Mutating a minibinder against a DUF4339 domain-containing protein

The target was a DUF4339 domain-containing protein from an Erysipelotrichaceae bacterium.

Target sequence: MSEYMMNDKTWYYLKNGQKEGPFNESEIIKLIKVGVLEAEDHIWMLDLKDWVLVDNSLFSIYMPVKEENEKN

Starting binder sequence: MPRRFRRLRALMFRMFRKFLPELRREVRENGPSRRFRREIERVRSPEELIRVLERFGGEDLRAFPRRMRRRIRRFARNMRRFLRFLRRRQ

Predicted structure:
Amino acid sequence: MSEYMMNDKTWYYLKNGQKEGPFNESEIIKLIKVGVLEAEDHIWMLDLKDWVLVDNSLFSIYMPVKEENEKN
Amino acid sequence: MPRRFRRLRALMFRMFRKFLPELRREVRENGPSRRFRREIERVRSPEELIRVLERFGGEDLRAFPRRMRRRIRRFARNMRRFLRFLRRRQ
Repeated sequence: MSEYMMNDKTWYYLKNGQKEGPFNESEIIKLIKVGVLEAEDHIWMLDLKDWVLVDNSLFSIYMPVKEENEKN
Repeated sequence: MPRRFRRLRALMFRMFRKFLPELRREVRENGPSRRFRREIERVRSPEELIRVLERFGGEDLRAFPRRMRRRIRRFARNMRRFLRFLRRRQ
């Protein structure tokens, strides 16, 4: 079985025209949680043919809630 | 399945496992139908979750706070897109 580890540094991000990486999954998640990577930024790894918006990725569950709307 | 898709599949399951407990808690607290609650409690895979949400997605989602409805819809959309991507490589 291939060794696909979440610690592998396989991710890159593109923000304000700047490509940064490589990062592992935990590092990407942290960058999203602290707000460095936002919904409109892109992420990518070798398995993907093209960049993906953070908002259109499975990592989007880690985005902080910016709105302070009441429960409705 | 090609090696690169195994990493993406594993990522999908990790995110699914992170989201599912949050969804189950919201279902218990906000009181959608008993049938919807029962189906969500039985979900064991991303595909099962998508099928349940498609079947119950209208009236039952209205029971949730607006923020949670948005999170559910976004997650379901992204998971569905991801499953379709993985399936094309069979």

Every structure and outcome described here came from computer prediction, and none was measured.

The first mutant changed binder arginine 4 to valine, and was predicted to leave the binder about as able to bind the target as before. Arg4, in a loop ahead of the first helix, lay against target Asp47. Valine kept that contact and also touched target Met45, suggesting that the positive charge was dispensable here. The starting design remained the best design so far.

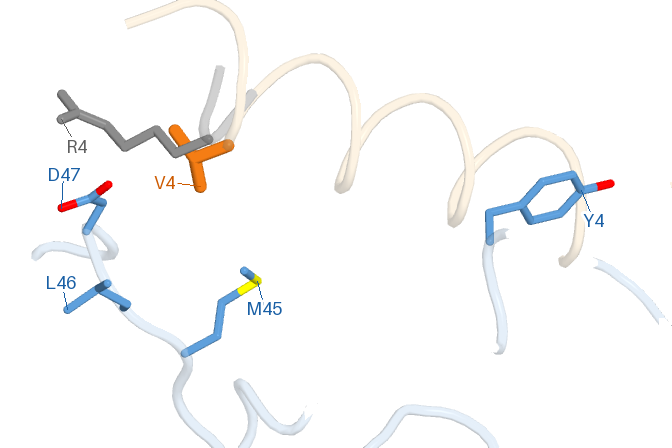
Binder arginine 4 (gray) to valine (orange), with target Tyr4, Met45, Leu46 and Asp47 in blue. The close-ups each come from a single predicted structure, whose polar contacts are dashed; a bond that most other predictions lack is treated as absent in the text.

For binder phenylalanine 85 to tyrosine, the predicted change in binding was an increase. Phe85, in the fourth helix, had no consistent contact with the target. Tyrosine rested against target Leu48 and hydrogen-bonded to the backbone of target Lys49, while binder Arg81 settled against target Asn56. Tyrosine differs from phenylalanine only by a hydroxyl group, which probably tethered the ring to this target loop. The mutation was carried forward.

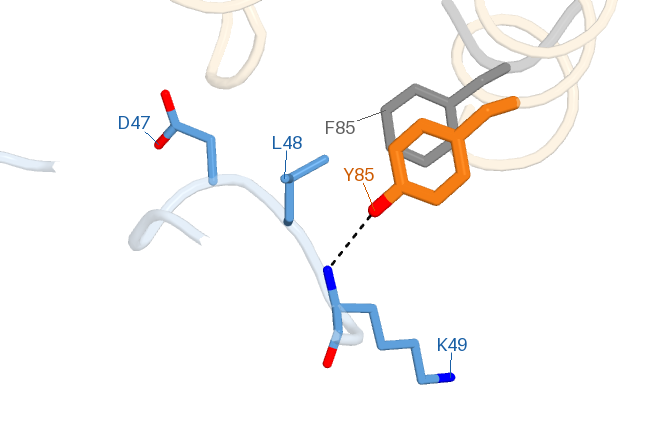
Binder phenylalanine 85 to tyrosine, with target Asp47, Leu48 and Lys49.

Changing binder phenylalanine 82 to tyrosine produced looser predicted binding than the best design so far. Both rings reached from the fourth helix to target Leu58. Binder Leu11 gained contact with that leucine too, but binder Leu8 parted from target Leu48, and binder Tyr85 lost its hydrogen bond. A hydroxyl may have fitted poorly in this nonpolar setting and disturbed its neighbors. Phe82 stayed.

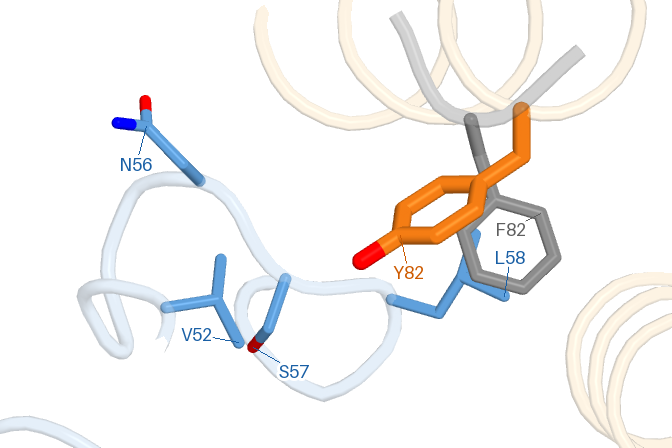
Binder phenylalanine 82 to tyrosine, with target Val52, Asn56, Ser57 and Leu58.

The asparagine 78 to leucine mutant was expected to leave the binder far less able to bind. From the fourth helix, Asn78 hydrogen-bonded to target Ser60 and to the backbone of target Asp55 and Ser57, while nestling against target Asn56 and Ser57. With leucine, the binder could not be placed reliably on the target. A leucine side chain is similar in size but cannot form hydrogen bonds, so the polar network was probably what mattered. The mutation was dropped.

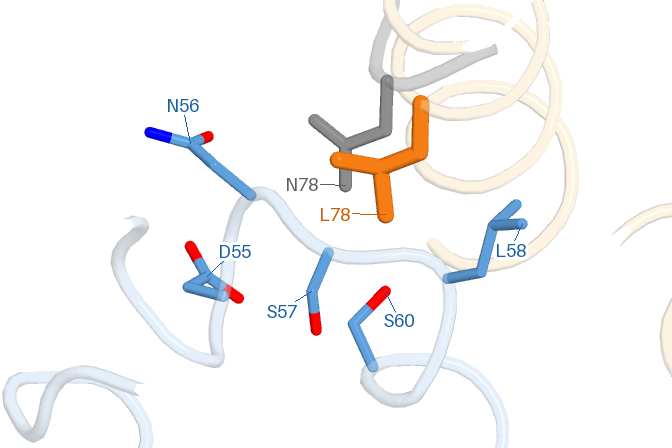
Binder asparagine 78 to leucine, with target Asp55, Asn56, Ser57, Leu58 and Ser60.

The computed effect of binder tyrosine 85 to histidine was a decrease in binding. Histidine held neither the contact with target Leu48 nor the hydrogen bond to the backbone of target Lys49. Although also aromatic and polar, it is shorter and may have been unable to span the gap. Tyr85 was retained.

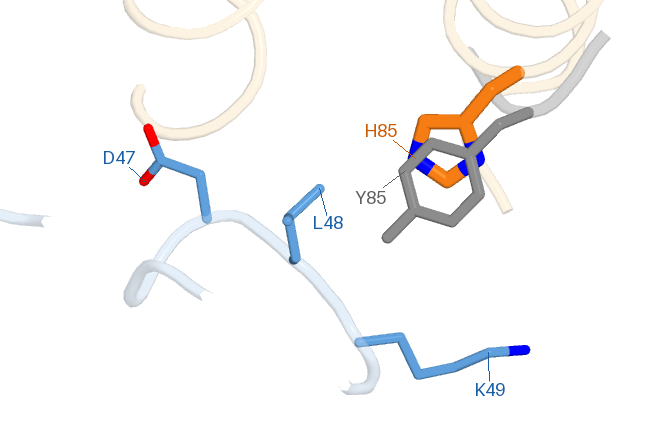
Binder tyrosine 85 to histidine, with target Asp47, Leu48 and Lys49.

Binder leucine 8 to valine, compared with the best design so far, gave weaker modelled binding. Leu8, in the first helix, lay against target Asp47 and Leu48, whereas valine only grazed Leu48. Binder Arg74 also lost contact with target Met63, and the hydrogen bond from binder Tyr85 disappeared. Valine's shorter reach was a likely cause, perhaps compounded by its poorer fit in helices. It was not kept.

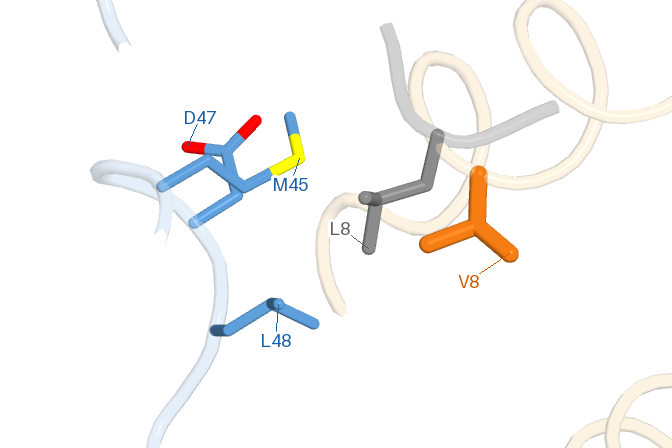
Binder leucine 8 to valine, with target Met45, Asp47 and Leu48.

With phenylalanine 82 changed to lysine, the binder was predicted to be much less capable of binding. Lysine still touched target Leu58, and binder Leu11 joined it there. However, binder Leu8 separated from target Asp47 and Leu48, and binder Met15 from target Ile61. A flexible, charged chain was probably a poor substitute for a broad nonpolar ring, even though it met the same partner. This mutant was set aside.

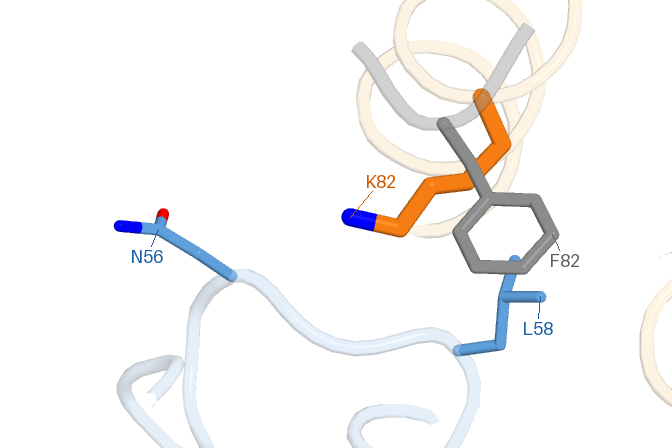
Binder phenylalanine 82 to lysine, with target Asn56 and Leu58.

For binder leucine 11 to glutamine, the prediction was a drop in binding. Leu11, in the first helix, sat against the aromatic rings of target Trp11 and Phe59. Glutamine kept both contacts and added target Glu25. Binder Arg7 switched its salt bridge from target Asp47 to Asp8, and binder Arg14 gained a hydrogen bond to the backbone of target Ser2. These additions apparently did not repay the cost of putting a polar amide against aromatic rings, and leucine remained.

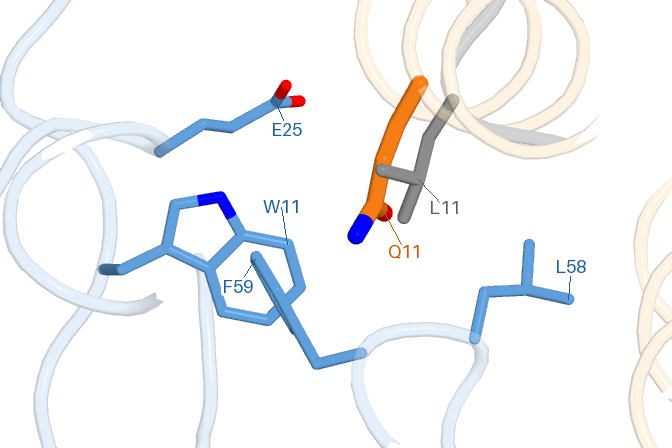
Binder leucine 11 to glutamine, with target Trp11, Glu25, Leu58 and Phe59.

Mutating binder phenylalanine 5 to isoleucine loosened predicted binding relative to the best design so far. Neither side chain at this loop position touched the target consistently. Elsewhere, binder Phe19 gained contact with target Ile61, binder Leu8 lost target Asp47, and binder Tyr85 lost its hydrogen bond. The direct contacts did not explain the result, and the mutation was discarded.

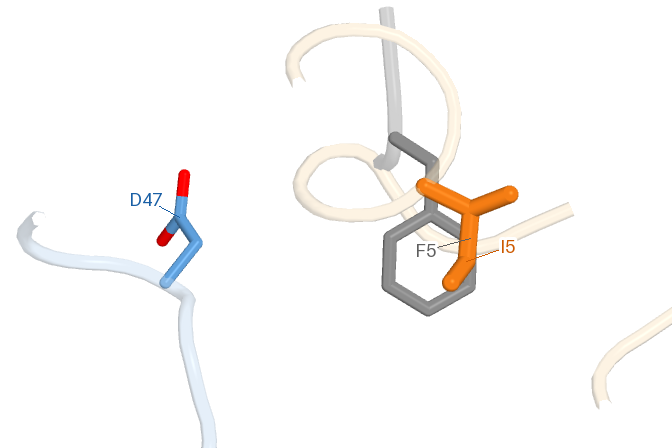
Binder phenylalanine 5 to isoleucine, with target Asp47.

The asparagine 78 to histidine mutant was computed to make the binder far less able to bind. Where asparagine had bonded to target Asp55, Ser57 and Ser60, histidine yielded no trustworthy arrangement of the complex. Histidine can form hydrogen bonds, so polarity alone seemed insufficient. The site probably required the size and geometry of asparagine's small amide, which stayed in place.

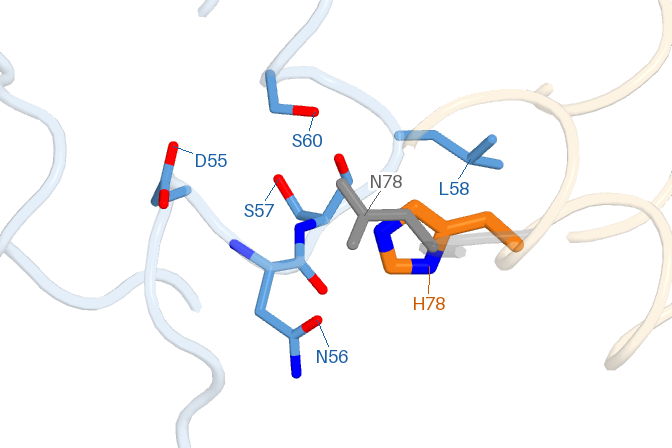
Binder asparagine 78 to histidine, with target Asp55, Asn56, Ser57, Leu58 and Ser60.

The predicted change for binder arginine 77 to threonine was a decline in binding. Arg77, in the fourth helix, formed a salt bridge with target Asp55 and a hydrogen bond to its backbone. Threonine made no lasting contact, and binder Arg74 lost touch with target Met63. Reaching this acidic residue appeared to call for a long, positive side chain, so arginine was kept.

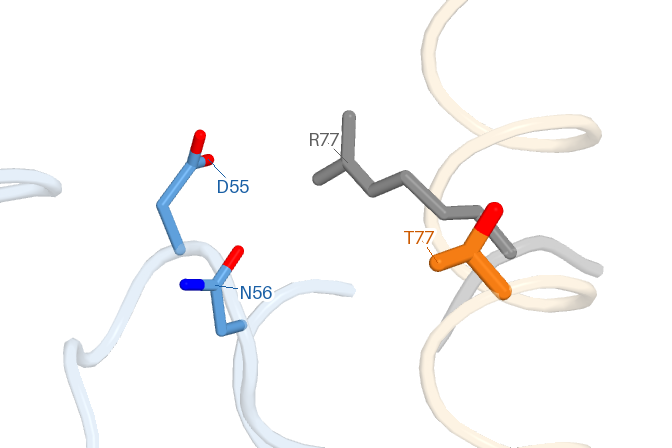
Binder arginine 77 to threonine, with target Asp55 and Asn56.

Binder arginine 89 to asparagine produced far tighter predicted binding than the best design so far. Near the end of the fourth helix, Arg89 had pressed against target Lys49, bringing positive charges close together. The shorter, neutral asparagine had no regular contact with the target. Binder Arg7 meanwhile gained contact with target Thr10 and lost its salt bridge to target Asp47. Relief of charge repulsion was the likeliest explanation, illustrating how removing a contact can help. Asn89 was carried forward alongside Tyr85.

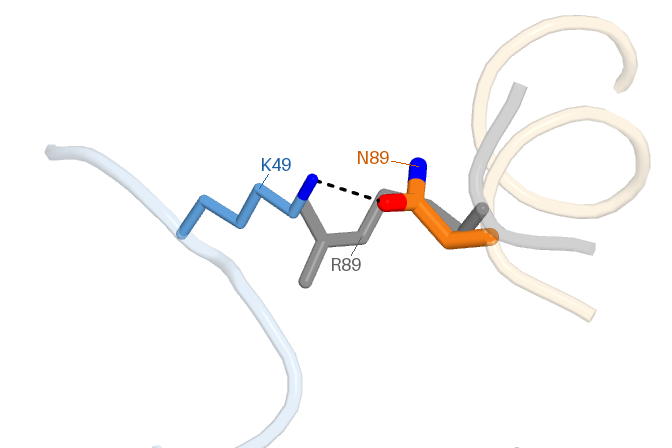
Binder arginine 89 to asparagine, with target Lys49.

Phenylalanine 82 to tyrosine, now made in the design carrying Asn89, was expected to leave the binder much less able to bind. Tyrosine kept the contact with target Leu58 and added target Ser57. But binder Lys18 lost target Ile61 and Tyr62, and binder Tyr85 no longer rested on target Leu48. As before, the hydroxyl seemed to be accommodated at the expense of other parts of the interface, and the mutation was dropped.

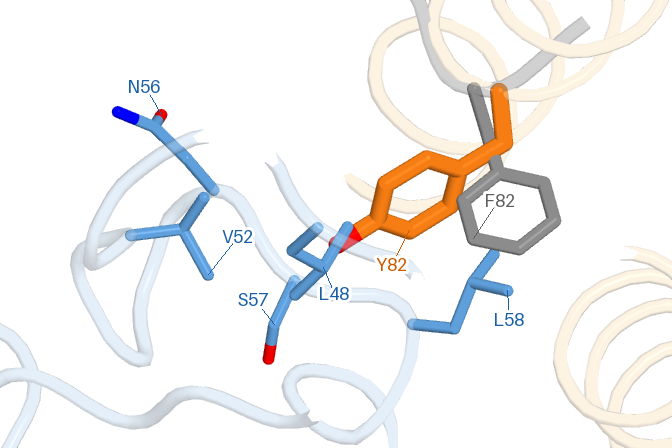
Binder phenylalanine 82 to tyrosine, with target Leu48, Val52, Asn56, Ser57 and Leu58.

For binder leucine 8 to alanine, the modelled effect was a large decrease in binding. In the best design so far, Leu8 touched target Trp11, Met45, Asp47 and Leu48. Alanine made only a hydrogen bond to Asp47 through its own backbone. Binder Arg6 also lost target Met5, and binder Arg74 lost target Met63. Together with the valine mutant, this suggested that the position needed enough nonpolar bulk to fill a largely hydrophobic patch. Leu8 stayed.

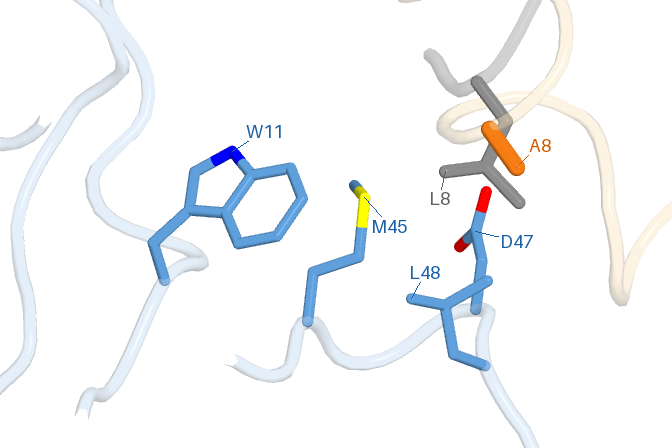
Binder leucine 8 to alanine, with target Trp11, Met45, Asp47 and Leu48.

Changing binder asparagine 78 to lysine gave far looser computed binding than the best design so far. Lysine kept a hydrogen bond to the backbone of target Asp55, formed a salt bridge with it and touched target Ile61, but the bonds to target Ser57 and Ser60 were gone. The binder shifted on the target, with its Arg6, Arg7 and Lys18 losing target Met5, Thr10 and Ile61, respectively. A new charge pair apparently could not replace asparagine's close fit, and lysine was not adopted.

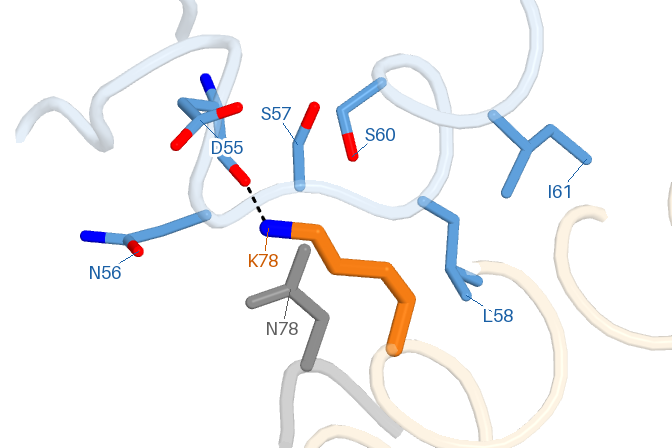
Binder asparagine 78 to lysine, with target Asp55, Asn56, Ser57, Leu58, Ser60 and Ile61.

The leucine 11 to tyrosine mutant was predicted to leave the binder better able to bind. Tyrosine preserved leucine's contacts with target Trp11, Glu25 and Phe59, and also lay against target Leu58 and hydrogen-bonded to its backbone. The backbones of binder Arg7 and Leu8 gained hydrogen bonds to target Asp47, and Arg7 traded target Met45 for Leu46. Binder Arg6 lost target Met5, and binder Met15 lost target Ile61. Unlike glutamine, tyrosine probably supplied a useful polar tip while still presenting a broad nonpolar face to the target's rings. The mutation was carried forward.

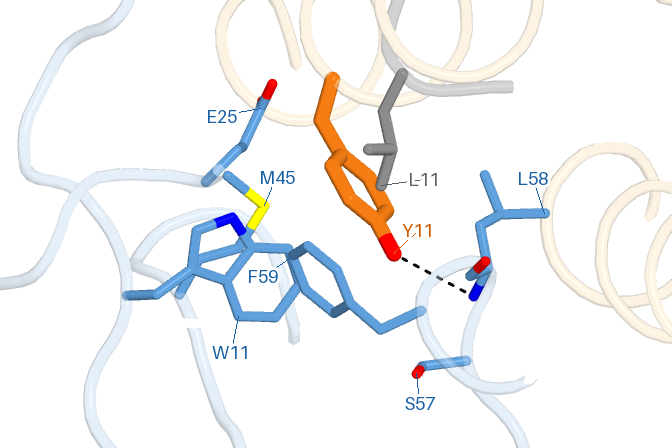
Binder leucine 11 to tyrosine, with target Trp11, Glu25, Met45, Ser57, Leu58 and Phe59.

The computed change for binder methionine 15 to tyrosine was a reduction in binding. Met15, in the first helix, touched target Leu58, Phe59 and Tyr62. Tyrosine kept these, reached target Ile29 and Glu25, and hydrogen-bonded to the glutamate. However, binder Tyr11 lost contact with that same glutamate, and binder Phe19 with target Ile61. The rigid ring may have crowded neighbors that flexible methionine could accommodate. Met15 was retained.

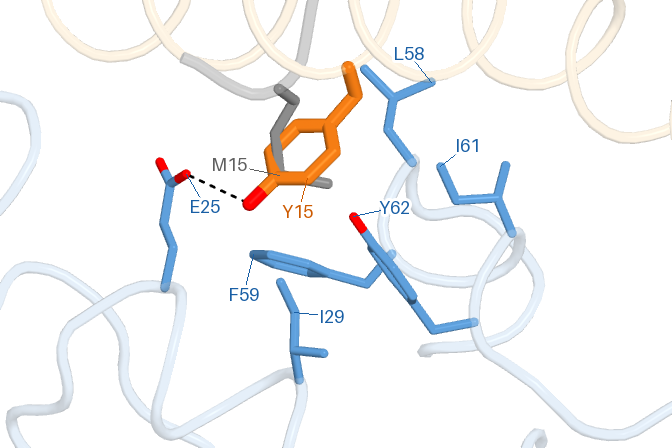
Binder methionine 15 to tyrosine, with target Glu25, Ile29, Leu58, Phe59, Ile61 and Tyr62.

Binder tyrosine 85 to valine weakened predicted binding compared with the best design so far. By then Tyr85 hydrogen-bonded to the backbone of target Asp47 and Lys49 and lay against target Leu48 and Lys49. Valine maintained none of this. Binder Arg7 regained its salt bridge to target Asp47 and binder Arg14 met target Tyr4, while binder Phe5, Arg7 and Leu8 lost target Asp47, Thr10 and Met45, respectively. Like histidine, valine was probably too short to reach the loop, and it was not kept.

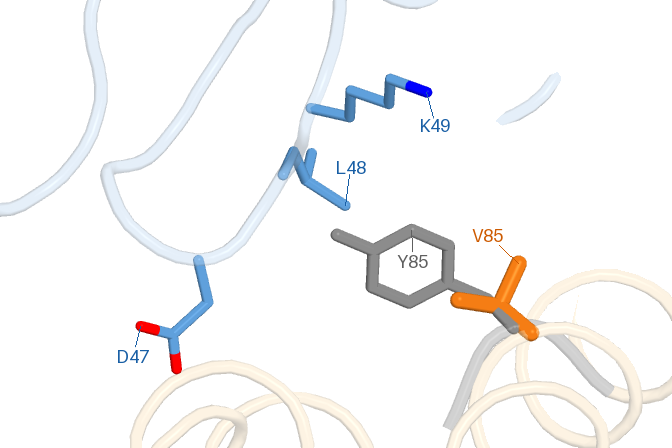
Binder tyrosine 85 to valine, with target Asp47, Leu48 and Lys49.

The best design overall combined phenylalanine 85 to tyrosine, arginine 89 to asparagine and leucine 11 to tyrosine. It was predicted to bind far better than the starting design, and its interface was modelled with confidence.

Final binder sequence: MPRRFRRLRAYMFRMFRKFLPELRREVRENGPSRRFRREIERVRSPEELIRVLERFGGEDLRAFPRRMRRRIRRFARNMRRFLRYLRRNQ

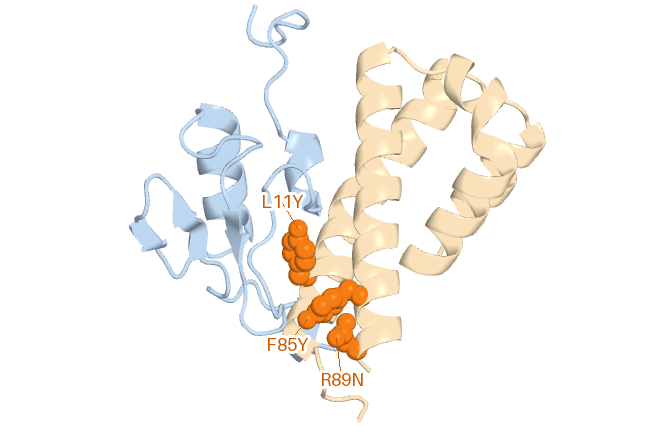
The whole final complex, with the target in pale blue, the binder in pale orange and the side chains that differ from the start as orange spheres.

For this target, the predictions favored a binder whose first and fourth helices covered the nonpolar surface formed by target Trp11, Met45, Leu48, Leu58 and Phe59. On the binder, that meant leucine over smaller residues at position 8, flexible methionine over tyrosine at 15, and phenylalanine's purely nonpolar ring at 82. Tyrosine was preferred at binder positions 11 and 85, where it could both rest against the target and hydrogen-bond to its backbone. Among the polar positions, binder Asn78 tolerated none of the replacements tried, consistent with a precise fit to target Asp55, Ser57 and Ser60, and the long, positive binder Arg77 suited target Asp55.

The predictions disfavored a positive charge at binder position 89 beside target Lys49, short side chains at binder positions 8 and 85, glutamine at 11, and a hydroxyl or charge at 82. They also cautioned against judging a mutation by its new contacts alone, since an added hydrogen bond or salt bridge sometimes came with losses elsewhere and weaker predicted binding.